# Minibinder designs against a DUF2750 domain protein

The target is a DUF2750 domain-containing protein from Bacteroidota, possibly one domain of a longer chain.

Target sequence: MFKNHIDIKLKHEKFVKKVCETNLVYGLENADGFATSSSNDLEDEDGEPIGIICFWSEKALANSCIKNGWEEYEPTEINLAKFIENWCIGIDNDELLVGTNFDHNMFGYEIEGYELILELIDELKKNNKELDFEKFENLEDLETQIRGAME

Its site spans the N-terminus, a short strand leading into an acidic loop, and neighboring aromatic patches.

The 93-residue starting minibinder had no reliable pose on it: RMRPRPSPFELLEEVAETGVALSSGGRQRIELPEALRARYRADFEAFRRRLEENPELSLSERYDAADALAARYGLEQLLVGYRQPPDQARAPQ

Co-folded model of the target and the binder:
Amino acid sequence: MFKNHIDIKLKHEKFVKKVCETNLVYGLENADGFATSSSNDLEDEDGEPIGIICFWSEKALANSCIKNGWEEYEPTEINLAKFIENWCIGIDNDELLVGTNFDHNMFGYEIEGYELILELIDELKKNNKELDFEKFENLEDLETQIRGAME
Amino acid sequence: RMRPRPSPFELLEEVAETGVALSSGGRQRIELPEALRARYRADFEAFRRRLEENPELSLSERYDAADALAARYGLEQLLVGYRQPPDQARAPQ
Repeated sequence: MFKNHIDIKLKHEKFVKKVCETNLVYGLENADGFATSSSNDLEDEDGEPIGIICFWSEKALANSCIKNGWEEYEPTEINLAKFIENWCIGIDNDELLVGTNFDHNMFGYEIEGYELILELIDELKKNNKELDFEKFENLEDLETQIRGAME
Repeated sequence: RMRPRPSPFELLEEVAETGVALSSGGRQRIELPEALRARYRADFEAFRRRLEENPELSLSERYDAADALAARYGLEQLLVGYRQPPDQARAPQ
């Protein structure tokens, strides 16, 4: 329908590929926490929009968003293994969404934390990469536990 | 648990069709005064046609047009929350 929906999906696909190449994810952080948005598409049982925590595949993309309401935020670099273990799992457990590669107009891809983990695992396997996790033995262990929790 | 939200465009279309819409979350029933309904329908149709004839408009530009239409008719409350300012999250554990 809208041209931007295709661009949003393409930017998400770039997010997945890029973070699996570099092992780096960027958030925007200030003294009180990380940058969030609200879902345009989903709401909770009380009718409130579902919360989204926003992340970028490149520092420059995160920086481009500072000028329009996130002026007091700074880019923060996060290792991919920690992004998976702490952010994706925690966001899913908190019934929030991950936002990937949002632009300065607050439009970007919205995805559940566990679903994003599965996409990242698939991409890492294509690249023949493993990650060093604190809480999981390897990608296979992670995938098994995530799929089990999604039932 | 998570439910679909109506889009701003669907809410404005509902007002054009029935004169009434519920705000997101169902908290407020917003009713367009009878005296304004014919004019609003014409303006909504012009708005819809503009979006159809200009598929290159960005999502931001489409939301701006929806906000402008809503403002002309006192319907701003239908569109609250669709482009919320940034907020904060703490690191999850």

All structures and binding effects here are model predictions, and experiments might show otherwise. Each design was compared with the template, meaning the best design up to that point. Swaps always refer to binder residues.

## A91L

Introduced into the starting binder, A91L produced no net change in predicted binding and was not kept. Neither alanine nor leucine at this loop position gave a dependable pose, so no contacts could be compared.

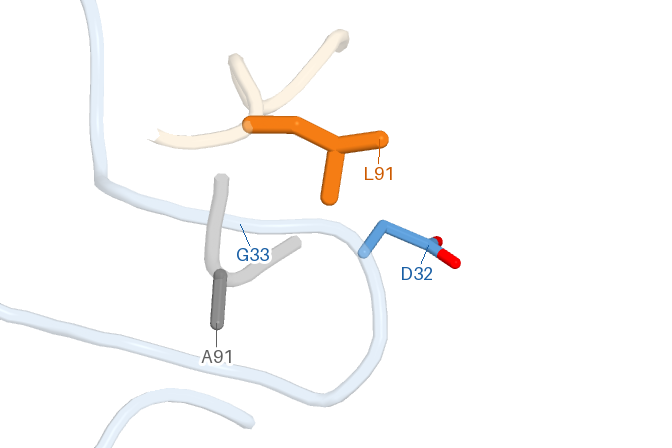
A91L near target Asp32 and Gly33, with the old binder laid onto the new pose (old side chain gray, new orange, target residues blue). The close-ups each come from a single predicted structure, whose polar contacts are dashed; some don't hold up in repeat predictions, and the text doesn't count them.

## Q88I

Q88I yielded a binder predicted to be equivalent to the template, which stayed. The loop isoleucine rested against target Asp32, but a hydrocarbon side chain offers that acid no polar partner.

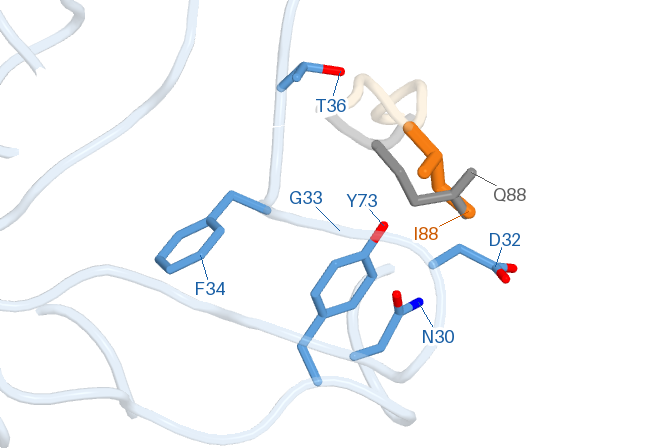
Q88I beside target Asn30, Asp32, Gly33 and Tyr73.

## L59F

L59F was computed to reduce affinity and was dropped. It put an aromatic ring on the binder's third helix, but with neither version reliably placed, the cause was unclear.

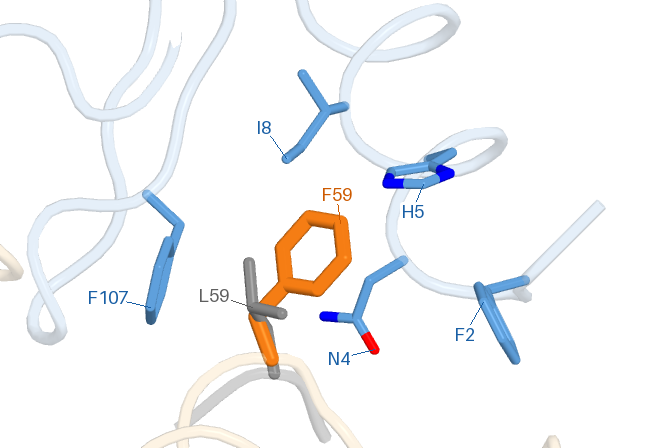
L59F near target Phe2, Asn4, His5 and Phe107.

## L59Y

L59Y was predicted to be unfavorable and was set aside. Adding a hydroxyl to the ring did not settle the pose, leaving only a hint that bulk suited this position poorly.

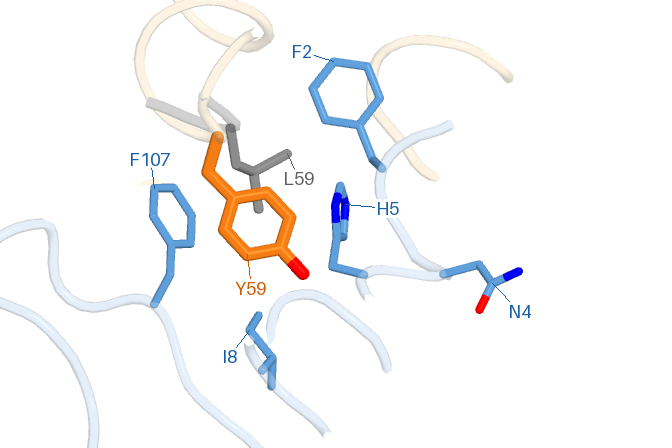
L59Y near target Phe2, Asn4, His5 and Phe107.

## S60N and Q88S

S60N with Q88S outperformed the template in predicted binding and replaced it. The binder now had a defined pose. Asn60, on the third helix, lay against target Asn105 and Phe107. Ser88 fitted against target Asp32 and Gly33 and hydrogen-bonded to Asn30 and Tyr73, as a small hydroxyl side chain can in tight quarters. Neither swap could be credited alone.

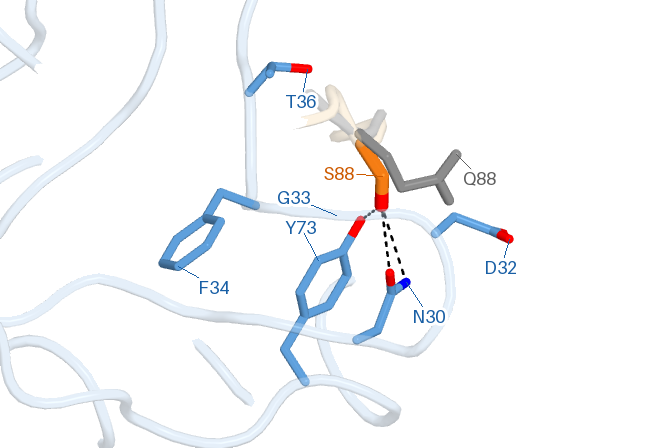
Q88S among target Asn30, Asp32, Gly33 and Tyr73.

## S58H and P92K

After S58H and P92K, the binder was predicted to bind more loosely, and both were discarded. The pose became uncertain. Of these loop residues, Ser58 had only grazed target Asn4, whereas Pro92 had sat on target Ile53, Trp87, Gly90 and Ile91. A charged lysine plausibly suited that greasy patch poorly, though the histidine may have contributed.

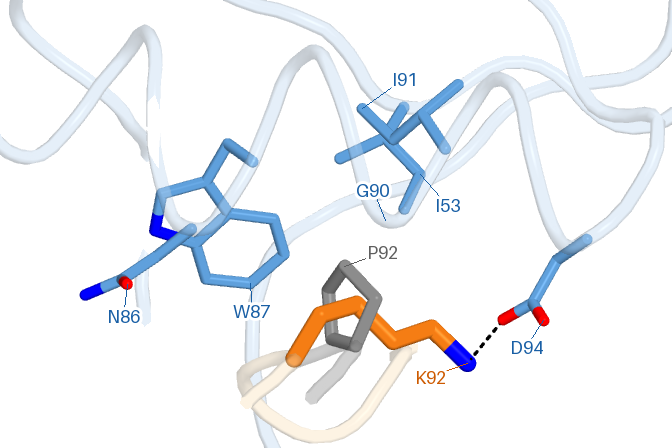
P92K beside target Ile53, Trp87, Gly90 and Ile91.

## R5Y

R5Y produced a large loss in predicted binding and was rejected. Arg5, in the binder's first strand, had hydrogen-bonded to the backbone of target Ser39, paired backbones with Asp41, and lain along Asn40 to Glu43 and Pro49. With tyrosine, no reliable pose remained. This acidic stretch probably favored arginine's reach and positive charge.

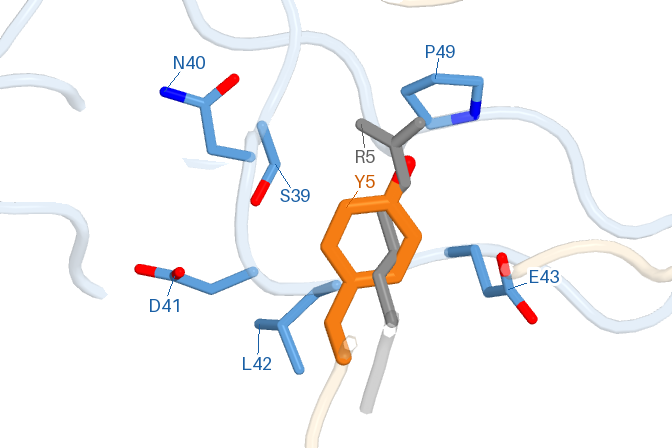
R5Y along target Ser39 to Glu43 and Pro49, with the variant laid onto the earlier pose.

## L59N

L59N yielded a binder predicted to be much tighter, which became the template. Leucine had touched target Asn4, His5 and Phe107, bonding to Asn4 through its own backbone. Asparagine exchanged His5 for Lys3 and used its side chain to hydrogen-bond to the Asn4 backbone. Binder Ser7, Pro8 and Phe9 also closed onto target Phe2, while some contacts with Ser38, Glu43 and Glu95 lapsed. A compact amide apparently suited the target's N-terminus better than leucine or the earlier rings.

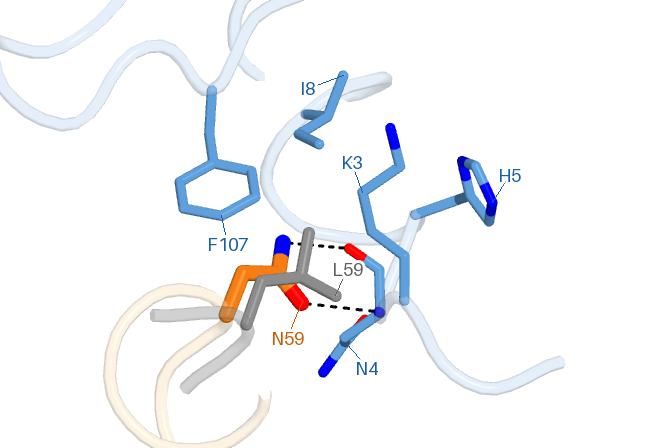
L59N beside target Lys3, Asn4, His5 and Phe107.

## R3K

R3K was modelled as affinity-reducing, so arginine stayed. In the first strand, Arg3 had formed a salt bridge with target Glu43 and hydrogen bonds to the backbone of Asp44 and Glu45. Lysine still paired backbones with Glu43 and touched it, but lost those side-chain bonds, perhaps because its amine could not span the same partners.

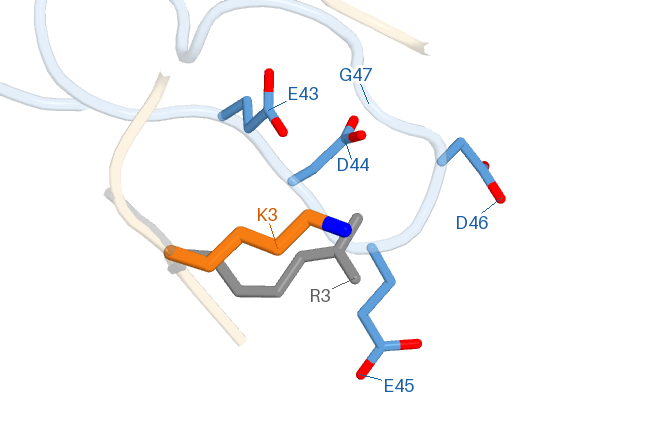
R3K at the target loop from Glu43 to Gly47.

## P86G

P86G was computed to be favorable and was carried forward. Pro86, in the binder's C-terminal loop, had leaned on target Trp70, Tyr73 and Met106. Glycine, which has the backbone NH that proline lacks, instead paired with target Thr36, a pairing that binder Asp87 gave up. Binder Pro85 took over Trp70 and Met106, and Gln84 paired backbones with target Ser38. The gain probably came from this refitting along the target's strand.

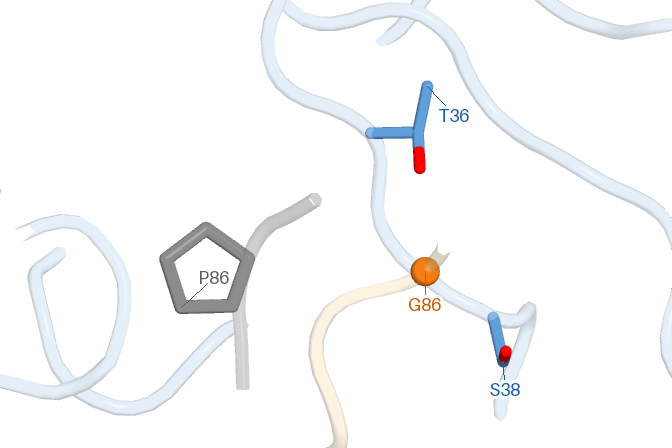
P86G beside target Thr36 and Ser38, with the old binder laid onto the new pose.

## F47N

F47N underperformed the template in predicted binding and was dropped. Phe47, on the second helix, had only brushed target Phe2, and asparagine made no lasting contact. Yet binder Asn59 lost its hold on target Lys3 and the Asn4 backbone, and Asn60 left Phe107. The ring may have supported the helices from within.

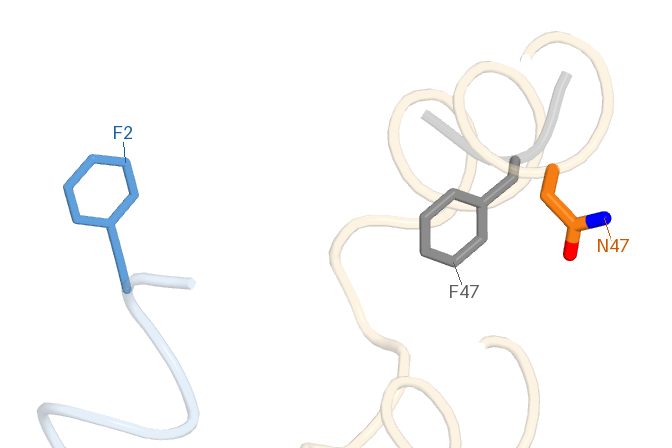
F47N near target Phe2.

## R3K again

After R3K on the current template, the binder was expected to bind as before, and arginine was retained. Both residues made the same backbone pairing, packing and salt bridge with target Glu43. Here arginine had no bonds to Asp44 or Glu45 to lose, which may explain why the same swap now cost nothing evident.

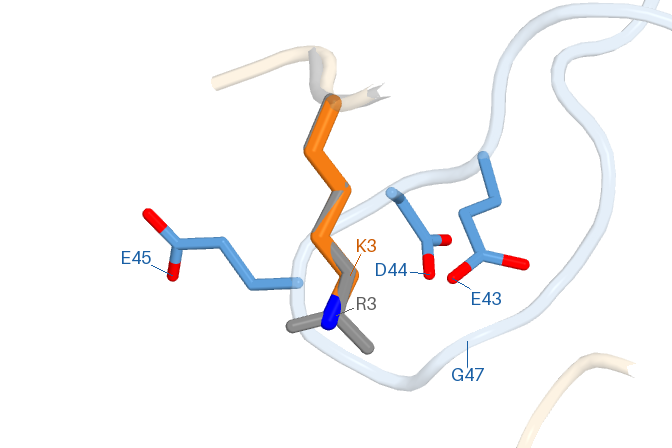
R3K beside target Glu43, Asp44, Glu45 and Gly47.

## R83S and A91N

Together, the loop swaps R83S and A91N produced a loss in predicted binding and were not kept. Ser83 preserved arginine's contacts with target Asn40 and Phe107 and added hydrogen bonds to Asn40 and the Met106 backbone. Asn91 touched target Trp87 as alanine had. Binder Asn60 lost target Phe107, but the contacts did not clearly explain the decline or implicate either swap.

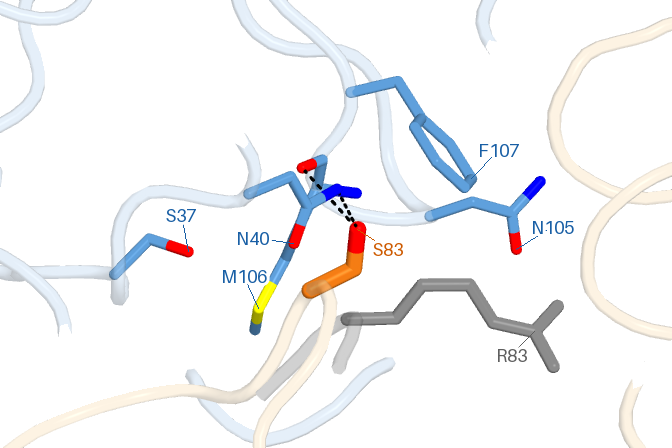
R83S among target Ser37, Asn40, Met106 and Phe107.

## D87S and A91L

D87S with A91L yielded a binder predicted to match the template, which stayed. Position 87 bonded to target Thr36 through its backbone, which serine could do as well as aspartate. Leu91 added target Asn86 to the existing Trp87 contact, with no net benefit for the pair.

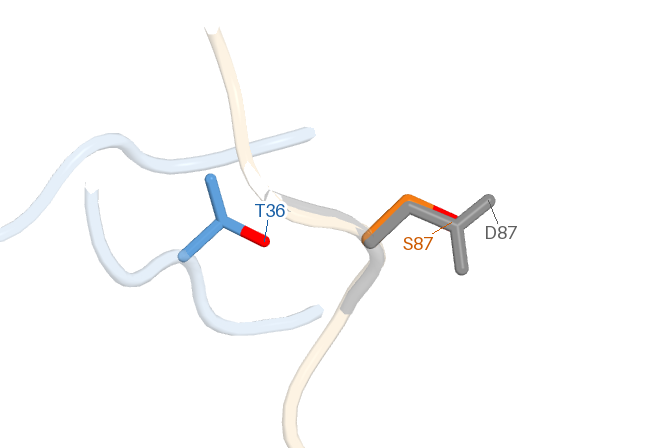
D87S beside target Thr36.

## Y63R

Y63R sharply reduced computed affinity and was rejected. From the third helix, Tyr63 had contacted both target Phe2 and Phe107. Arginine reached only Phe2, and binder Asn60 also lost Phe107. A flexible, charged chain was probably a poor substitute for a ring joining these aromatic residues.

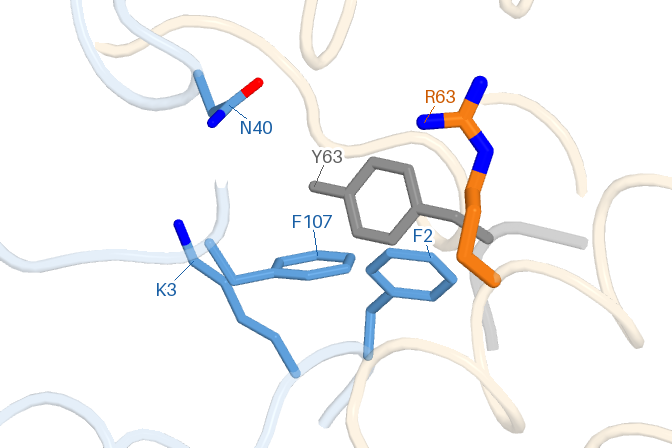
Y63R near target Phe2, Lys3, Asn40 and Phe107.

## N60H

The prediction for N60H was unfavorable, and asparagine stayed. Asn60 had lain against target Asn105 and Phe107. Histidine gained a hydrogen bond to Asn105 but left Phe107, suggesting that the packing was worth more than the new bond.

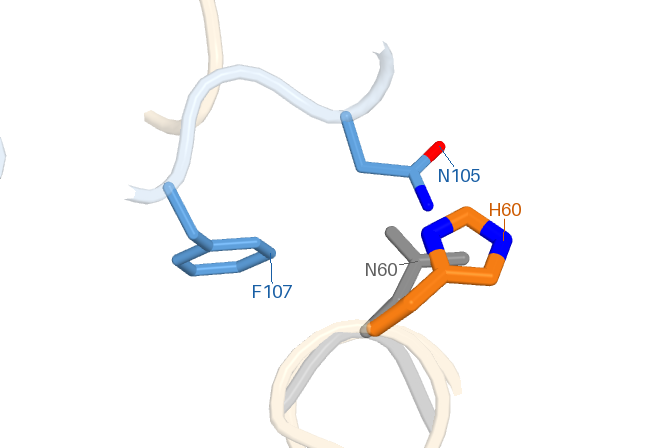
N60H beside target Asn105 and Phe107.

## Y82L and S88Q

Y82L with S88Q fell far below the template in predicted binding and was discarded. In the loop, Leu82 touched target Asn40 as tyrosine had. Gln88 kept the hydrogen bond to target Tyr73 but lost the one to Asn30. Farther away, binder Arg5 lost target Asn40 and Pro92 lost Gly90. The longer glutamine may have displaced the loop, though Y82L could share responsibility.

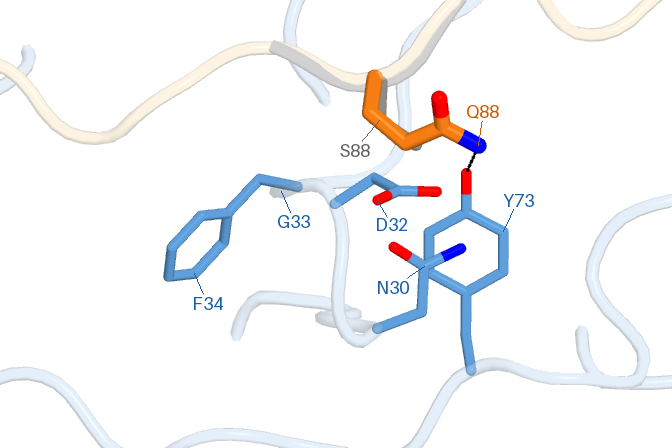
S88Q among target Asn30, Asp32, Gly33 and Tyr73.

## The final design

The best design carried L59N, S60N, P86G and Q88S. It was predicted to bind far better than the start, with a confidently modelled interface.

Final sequence: RMRPRPSPFELLEEVAETGVALSSGGRQRIELPEALRARYRADFEAFRRRLEENPELSNNERYDAADALAARYGLEQLLVGYRQPGDSARAPQ

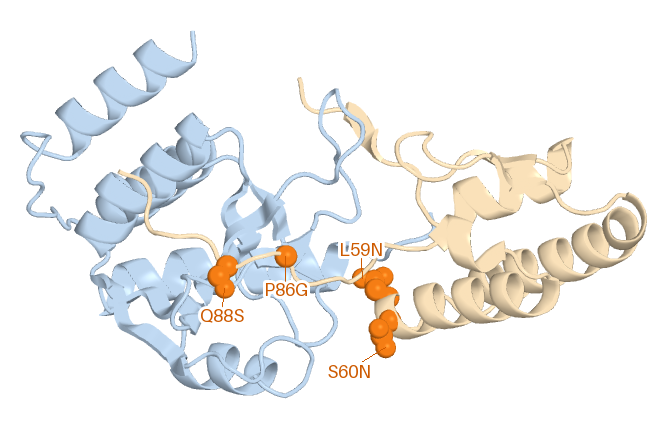
The final complex, with the target pale blue, the binder pale orange and side chains that differ from the start as orange spheres.

## What the predictions favor

At the target's acidic loop, the predictions favored positive side chains on a backbone-paired strand: arginine at binder position 5, and arginine at 3, where lysine sufficed only on the later template.

Around target Phe2, Asn4 and Phe107, they favored an aromatic Tyr63 flanked by compact amides at 59 and 60, with Phe47 as likely support. Every design in which position 60 lost Phe107 fared worse.

Along the target strand from Thr36 to Ser38, they favored backbone hydrogen bonding, with glycine at binder position 86 and Pro85 covering target Trp70 and Met106. Paired swaps gave weaker support to a small hydroxyl at 88, facing target Asn30 and Tyr73, and a nonpolar proline at 92, on target Trp87. Positions 87 and 91 appeared more tolerant.

The predictions argued against tyrosine at 5, larger rings at 59 or 60, arginine at 63 and asparagine at 47. Added hydrogen bonds did not by themselves make a better design.